# Designing a minibinder against a P27 family phage terminase small subunit

The target is a P27 family phage terminase small subunit from an unclassified Pseudarthrobacter, possibly one domain of it.

Target sequence: MTKVRAPSGLNARGKAFWALITEGFELDSAELEVLKEACRTLDEIDALKAAADEHGPMVKGSTGQLVVNPALLEVRQARAAFERMVKALALPSEDDEHQTAAERSISEDASKAAQARWGKRASGG

Starting binder sequence: SRAGRRLTPEEARAFYERETGRRFEGTREYERILRMIVRLINARPDPSEEEREALLQAMVDLVLAQ

This is the structural model for those sequences.
């Protein structure tokens, strides 16, 4: 079996997050799809911030009046989506050992896979 | 130098404050996110400086999503 490869088209942030998660956890294919979207969302956040920097925080609306740059509004939504995707991966913290995966996630397969992977996290040790 | 093999929570907080210009408020959610990212970075055997920064940027985005 070859190693899990990062999706094509990721920039530095997406690639680093992909590496962080895939080197620290064993993910099934459904979890890898969620991770792929999370990594792309990080790169999207960077692109939206760059667009906002290019045009500034206020741009002309259709009537010529200044409005908040839509890219800034998109950044907020992209960050919220990123957080939801990270939570969906059920990445445990110290609090997660006290609160089981059943309290965080409803997906039975994802919960079992995440718990098993956390228990085998020290595979490189 | 590159001898710092472990990232401290103080370093991660300082990164957040430099990147955002905001104080790290220390709420329960902010601390959970910070500790998660620091722990994950430190679990890797030898991350490059570029990888460390990209992961700290992910922490910043998670905190700002709150």
């Amino acid at each position: 079996m070859t190693k899990v490869r990062a999706p094509s088209g990721l920039n530095a942030r997406g690639k680093a997050f992909w590496a962080l998660i895939t080197e620290g956890f064993e993910l099934d294919s459904a979890e890898l799809e969620v991770l792929k979207e999370a990594c792309r969302t990080l790169d999207e956040i960077d692109a939206l911030k760059a667009a906002a920097d290019e045009h500034g925080p206020m741009v002309k609306g259709s009537t010529g009046q200044l409005v908040v740059n839509p890219a800034l509004l998109e950044v907020r939504q992209a960050r919220a989506a990123f957080e939801r995707m990270v939570k969906a991966l059920a990445l445990p913290s110290e609090d997660d050992e006290h609160q089981t995966a059943a309290e965080r996630s409803i997906s039975e397969d994802a919960s079992k896979a995440a718990q098993a992977r956390w228990g085998k996290r020290a595979s490189g040790g | 130098s590159r001898a710092g093999r472990r990232l401290t929570p103080e370093e991660a907080r300082a990164f957040y404050e430099r990147e955002t210009g905001r104080r790290f408020e220390g709420t329960r959610e902010y601390e959970r996110i910070l500790r998660m990212i620091v722990r994950l970075i430190n679990a890797r055997p030898d991350p490059s400086e570029e990888e460390r920064e990209a992961l700290l940027q992910a922490m910043v985005d998670l905190v700002l999503a709150q």

Every structure and every change in binding described here is a computed prediction, not a measurement.

## Where helix 3 meets the target's Leu20

Is L55R predicted to help or hurt?

Result: It hurts badly, and the starting design remains the incumbent. The binder's Leu55, in helix 3, rests against the target's Ala16, Phe17 and Leu20. With arginine there, the binder has no reliable modelled placement. A long, charged side chain probably fits poorly against this nonpolar patch.

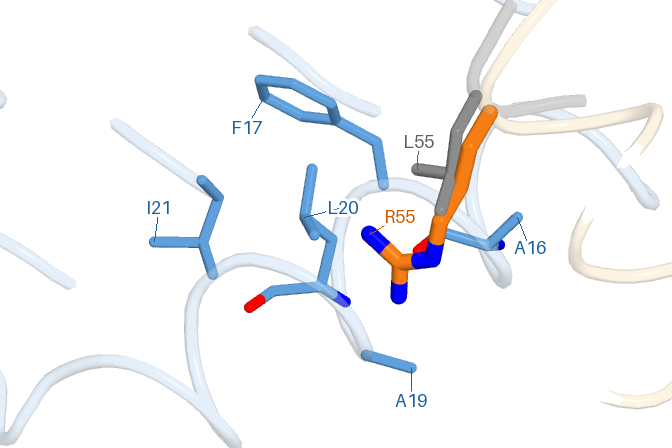
L55R laid onto the earlier pose near the target's Ala16, Phe17 and Leu20, with the old side chain gray, the new one orange and target residues blue. Here and below, any dashes link polar atoms that lie close in one sampled model; the text counts only contacts that most of the models share.

Does predicted binding survive L55Y intact?

Result: No, it weakens, though less than with arginine, and the binder keeps Leu55. The docking is again uncertain. Tyrosine is uncharged but bulkier than leucine, so limited room may be part of the problem in both variants.

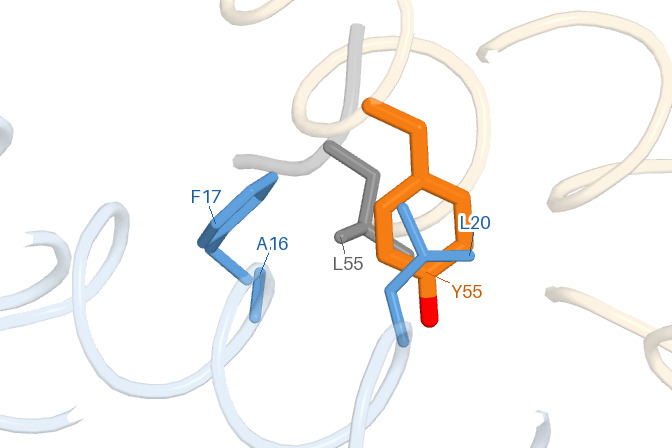
L55Y beside the target's Ala16, Phe17 and Leu20.

## Helix 2, the following loop and their neighbors

How would L40F/D61T change the modelled interaction with the target?

Result: It would weaken it greatly, so neither mutation is kept. In the incumbent, Leu40 of helix 2 lies against the target's Leu20 and Phe25, while Asp61 of helix 3 forms salt bridges with the target's Arg13 and Arg79 and touches Ile45. The variant has no dependable pose. Phenylalanine may crowd its site and threonine lacks the charge, but their effects cannot be separated.

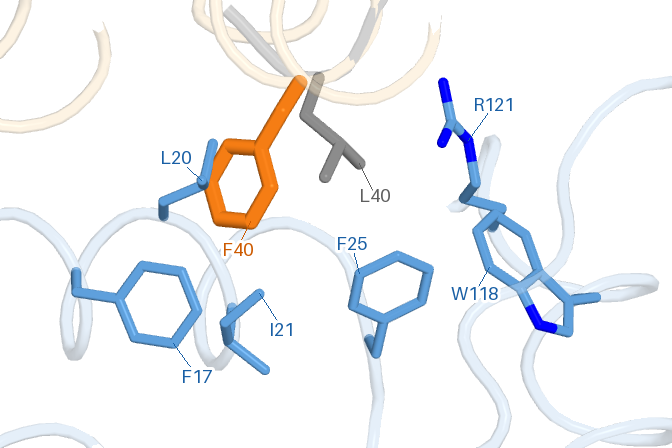
L40F laid onto the earlier pose, near the target's Leu20, Ile21 and Phe25.

Should we expect L40A/Q57R/L64N to help or hurt?

Result: It hurts severely and is dropped, with no clear binding arrangement emerging. Alanine removes most of the binder's Leu40 side chain. In helix 3, Gln57 lies against the target's Arg13, so arginine would bring like charges together, and asparagine replaces the leucine resting on the target's Arg79. Any of these could contribute.

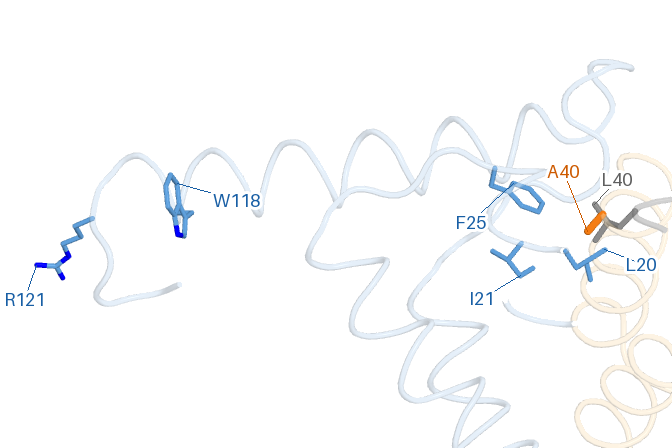
L40A with the target's Leu20, Ile21 and Phe25.

Does computed binding come through R44K/Q66M intact?

Result: Yes, about unchanged, so the incumbent stays. The binder's Arg44, in the loop after helix 2, touches the target's Leu20 and pairs with Glu23. Lysine keeps the salt bridge but gives up the leucine contact. At the binder's tip, Met66 only grazes the target's Glu83, as glutamine does.

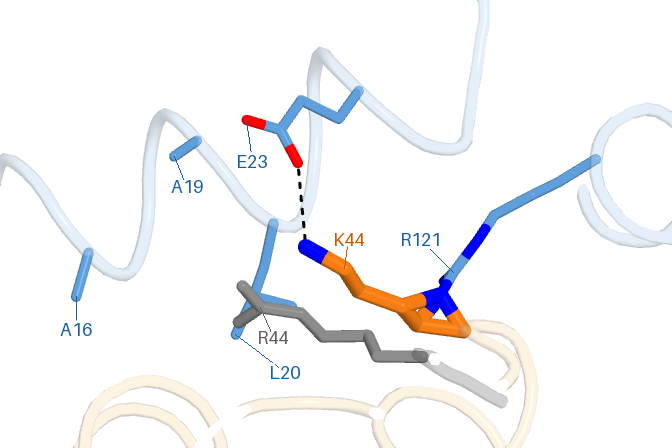
R44K near the target's Leu20 and Glu23.

What would R44M/E51N/L62V do to the predicted interaction?

Result: It would weaken it sharply, and the variant, which cannot be placed reliably, is discarded. Methionine cannot keep the binder's salt bridge to Glu23, while Glu51 in helix 3 has only a glancing contact with the target's Ala16 to lose. Valine shortens the binder's Leu62, which covers the target's Phe82, Glu83 and Val86. No single cause can be picked out.

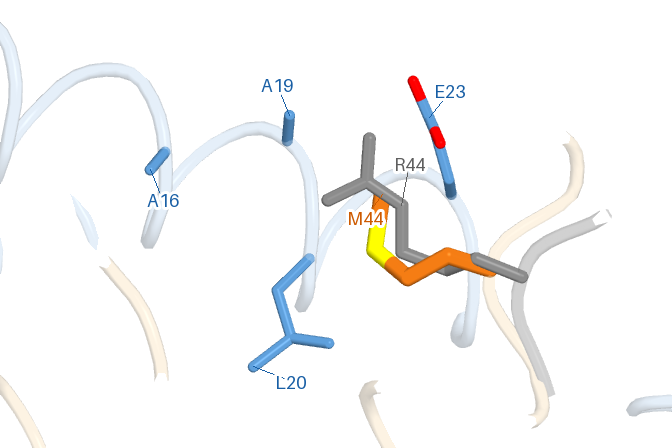
R44M laid onto the earlier pose, near the target's Leu20 and Glu23.

Does R35N/A43Y/Q66R help or hurt in the model?

Result: It hurts a great deal and is set aside, its docking unresolved. The old contacts do little to explain this. The binder's Arg35 only brushes the target's Glu94 and Asp95, its Gln66 brushes Glu83, and its Ala43 has no consistent partner. A tyrosine at 43 may simply need too much space.

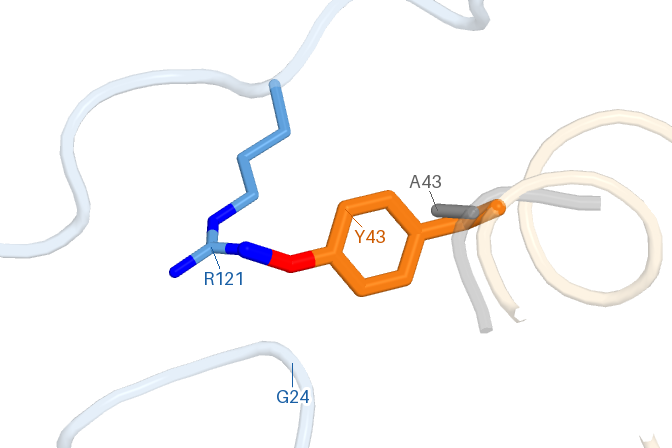
A43Y near the target's Gly24 and Arg121.

## The hydrophobic patch around the target's Phe82

Is binding expected to survive R44A/A58V intact?

Result: Yes, and it improves, making this variant the incumbent. The binder's Ala58, in helix 3, touches the target's Leu42 and Phe82. Valine keeps both and also reaches Phe17, plausibly filling the nonpolar space more fully. The binder's Ala44 loses the Glu23 salt bridge and scarcely meets Leu20, so that bridge appears dispensable here. The whole binder also shifts, and neither mutation can take the credit alone.

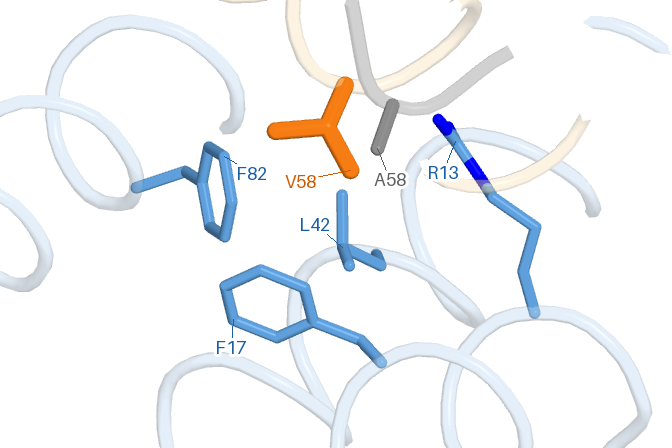
A58V among the target's Phe17, Leu42 and Phe82.

How would L40M/V58F alter the computed interaction?

Result: It would weaken it greatly, so the binder retains Leu40 and Val58. No trustworthy pose is found. A phenylalanine ring may overfill the space that valine occupies between the target's Phe17, Leu42 and Phe82. Methionine could also disturb the contact that the binder's Leu40 makes with the target's Phe25.

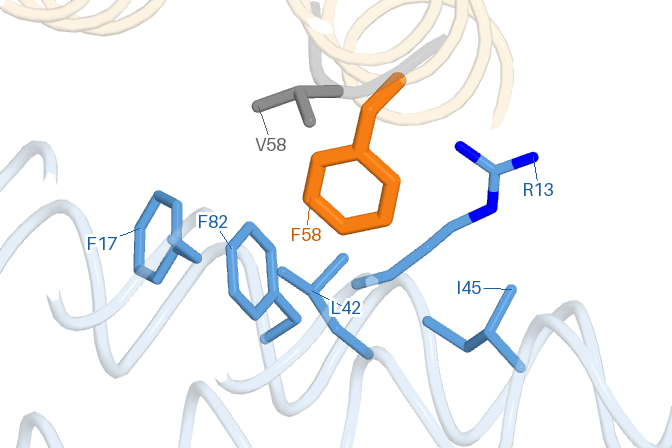
V58F with the target's Phe17, Leu42, Ile45 and Phe82.

## Along helix 3 toward the target's Arg79

Is L55I/L64F likely to help or hurt predicted binding?

Result: It hurts heavily and is not kept. In the incumbent, Leu55 meets the target's Phe17 and Leu20, and Leu64 meets Arg79. Both replacements are hydrophobic, yet the binder's position becomes uncertain. Shape may be the issue, since isoleucine branches next to the backbone and phenylalanine adds a broad, rigid ring.

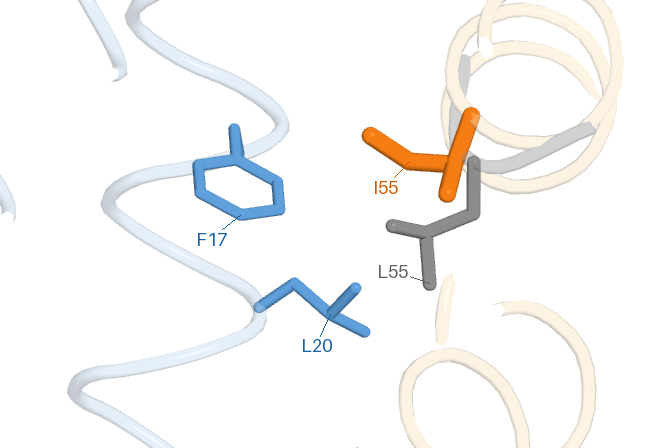
L55I beside the target's Phe17 and Leu20.

Does modelled binding survive A43E/D61N intact?

Result: No, it weakens drastically, leaving no well-defined complex, and the incumbent stands. Asparagine resembles the binder's Asp61 in shape but lacks the charge that pairs with the target's Arg13 and Arg79. That is a plausible cause, although glutamate also replaces the binder's Ala43, whose backbone now hydrogen-bonds to the target's Lys120.

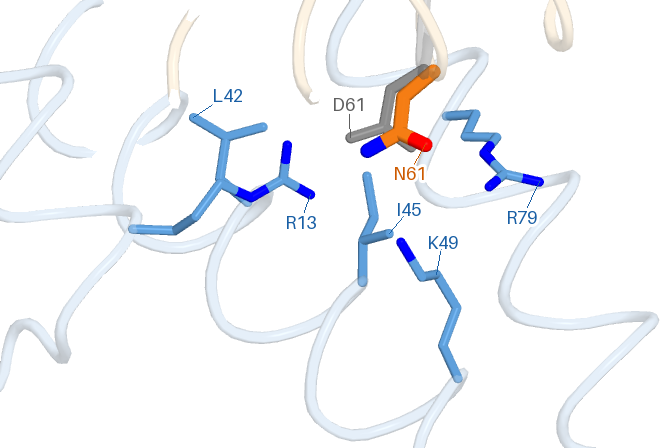
D61N laid onto the earlier pose, near the target's Arg13, Ile45 and Arg79.

How would L55F/D61E/L64V affect the predicted interaction?

Result: It would weaken it severely, and all three mutations are dropped. The variant finds no settled position. Glutamate preserves the binder's charge at 61 but holds it farther out, which may misalign it with the target's arginines. A ring at 55 and a shorter side chain at 64 are equally possible causes.

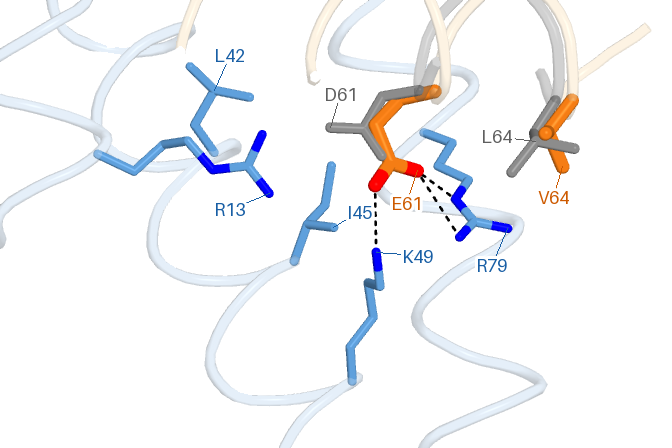
D61E and L64V near the target's Arg13, Ile45 and Arg79.

Is L64A expected to help or hurt?

Result: It hurts badly, so the binder keeps Leu64. This mutation alone is enough to make the docking unreliable. The leucine probably covers the nonpolar stem of the target's Arg79, which alanine is too short to do. Changes at 64 may therefore contribute to the earlier losses with asparagine, phenylalanine and valine.

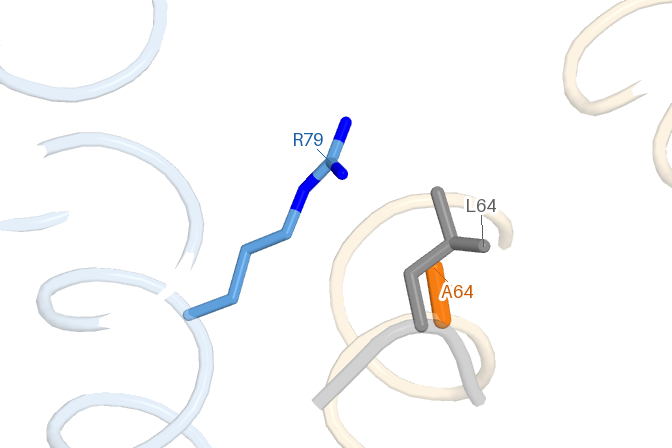
L64A beside the target's Arg79.

## Helix 2 and the two ends of helix 3

Does predicted binding survive R28K/Y30H/L55G intact?

Result: Yes, and it improves, so all three mutations enter the incumbent. In helix 2, Lys28 loses the contact arginine makes with the target's His98, and position 30 has no lasting partner before or after. The binder's Gly55 gives up the target's Phe17 and only skims Leu20.

Elsewhere, the binder's Ala43 gains the target's Phe25 and its Glu51 settles against Ala16 and Ala19, while its Asp61 loses the Arg13 salt bridge. Removing the side chain at 55 may let the helices nestle closer, consistent with limited room there, but glycine is not tested alone.

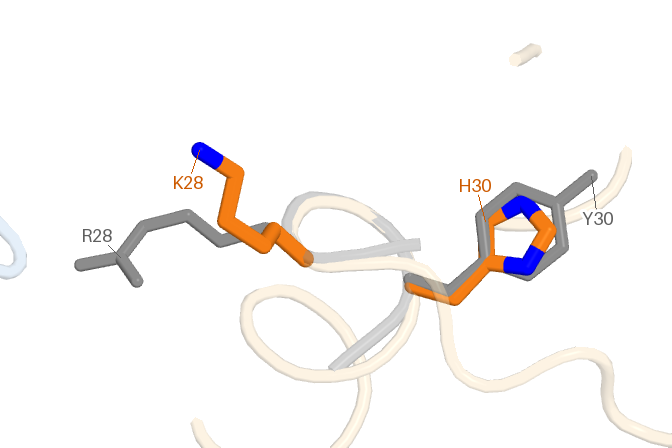
R28K and Y30H with the old binder laid onto the new pose and no target residue close enough to draw.

What would R39T/L62V do to the modelled interaction?

Result: It would weaken it, and the incumbent is unchanged. In helix 2, Arg39 hardly reaches the target's Pro92, whereas threonine contacts Glu94. The binder's Val62 keeps the target's Phe82 but trades Glu83 for Val86, and its Asp61 gains Phe82. These contacts give no clear explanation, though both variants containing Val62 fare poorly, hinting that leucine fits better.

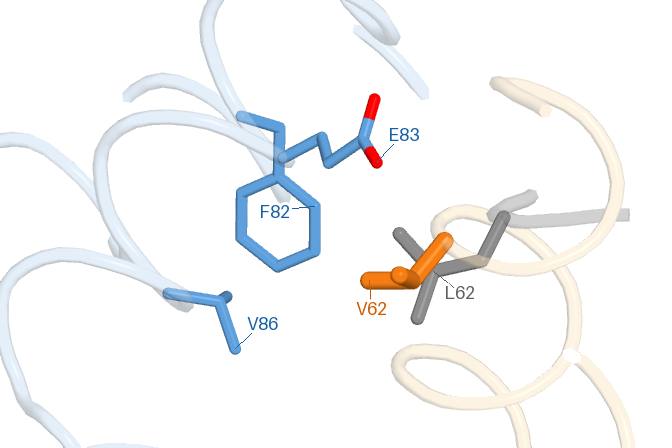
L62V against the target's Phe82, Glu83 and Val86.

Does A65D help or hurt computed binding?

Result: It hurts greatly, so the binder's Ala65 stays. Near the end of helix 3, aspartate still touches the target's Arg79, but it brings a negative charge close to the target's Glu83. The binder's Gln66 also loses its hydrogen bond to that glutamate. Repulsion probably outweighs any attraction to the arginine.

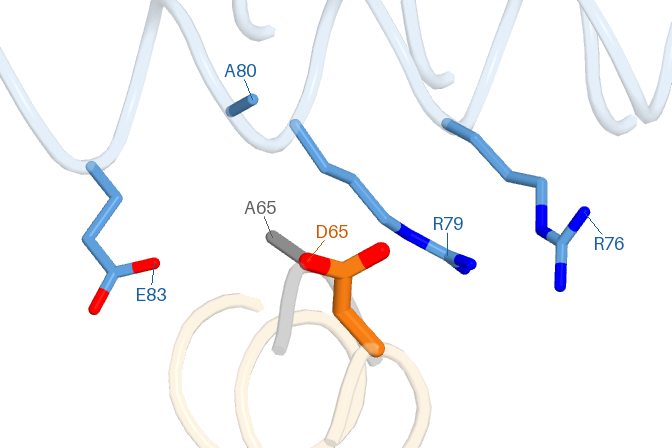
A65D near the target's Arg79 and Glu83.

Does binding, as modelled, survive E51K intact?

Result: Yes, and it improves, so Lys51 joins the incumbent. The binder's Glu51 lies against the target's Ala16, Ala19 and Leu20, with its charge close to Glu23. Lysine keeps the Leu20 contact and turns that repulsion into a salt bridge, the likely source of the gain. It comes despite the binder's Asp46 approaching Glu23, its Ala43 leaving Phe25 and its Gln66 losing the hydrogen bond to Glu83.

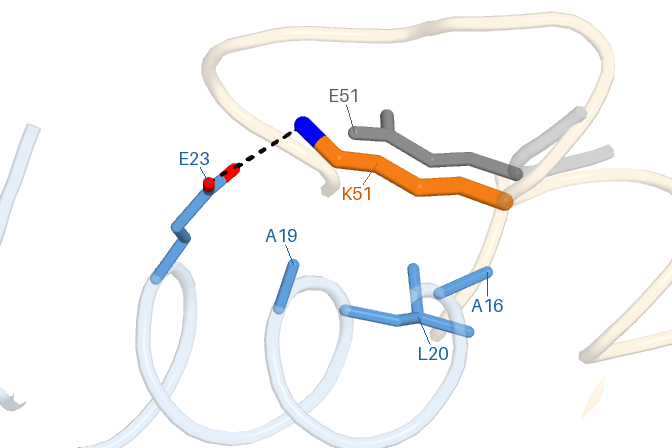
E51K near the target's Ala16, Ala19, Leu20 and Glu23.

## The complex as a whole

The best design carries R28K/Y30H/R44A/E51K/L55G/A58V. It is predicted to bind far better than the starting design, and its modelled interface is well defined.

Final binder sequence: SRAGRRLTPEEARAFYERETGRRFEGTKEHERILRMIVRLINAAPDPSEEKREAGLQVMVDLVLAQ

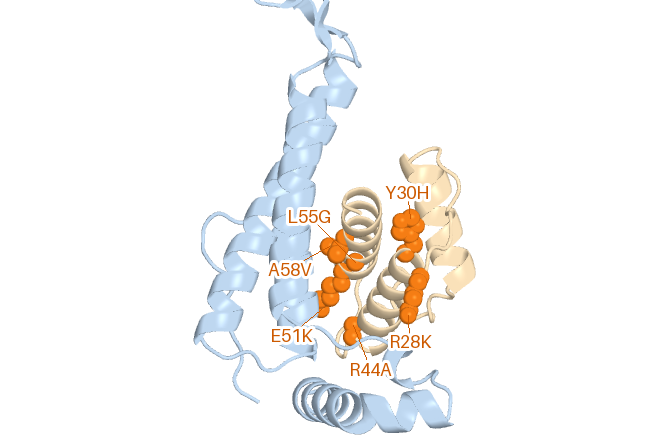
The whole final complex, with the target pale blue, the binder pale orange and side chains that differ from the start as orange spheres.

## What this target wants from a binder

The predictions favor medium-sized hydrophobic side chains at the center of the interface. The binder's Leu40 covers the target's Leu20, Ile21 and Phe25, its Val58 sits among Phe17, Leu42 and Phe82, and its Leu62 spans Phe82, Glu83 and Val86. Support for these choices comes from combined mutations. The evidence is more direct for the binder's Leu64 against the target's Arg79, where alanine alone causes a large predicted loss.

They also favor matched charges: lysine at binder position 51 for the target's Glu23, and aspartate at 61 for Arg79, although 61 is never changed alone. Helix 2 adds contacts in the final model, with Arg32 and Arg35 meeting the target's Asp95, Met36 meeting Leu91 and Arg39 meeting Trp118.

Small residues suit binder positions 55 and 65, where the best design has glycine and alanine. The predictions argue against arginine or tyrosine at 55, an acid at 65 beside the target's Glu83 and, less certainly, an aromatic ring at 40 or 58. On this surface, fit and charge appear to matter more than added bulk.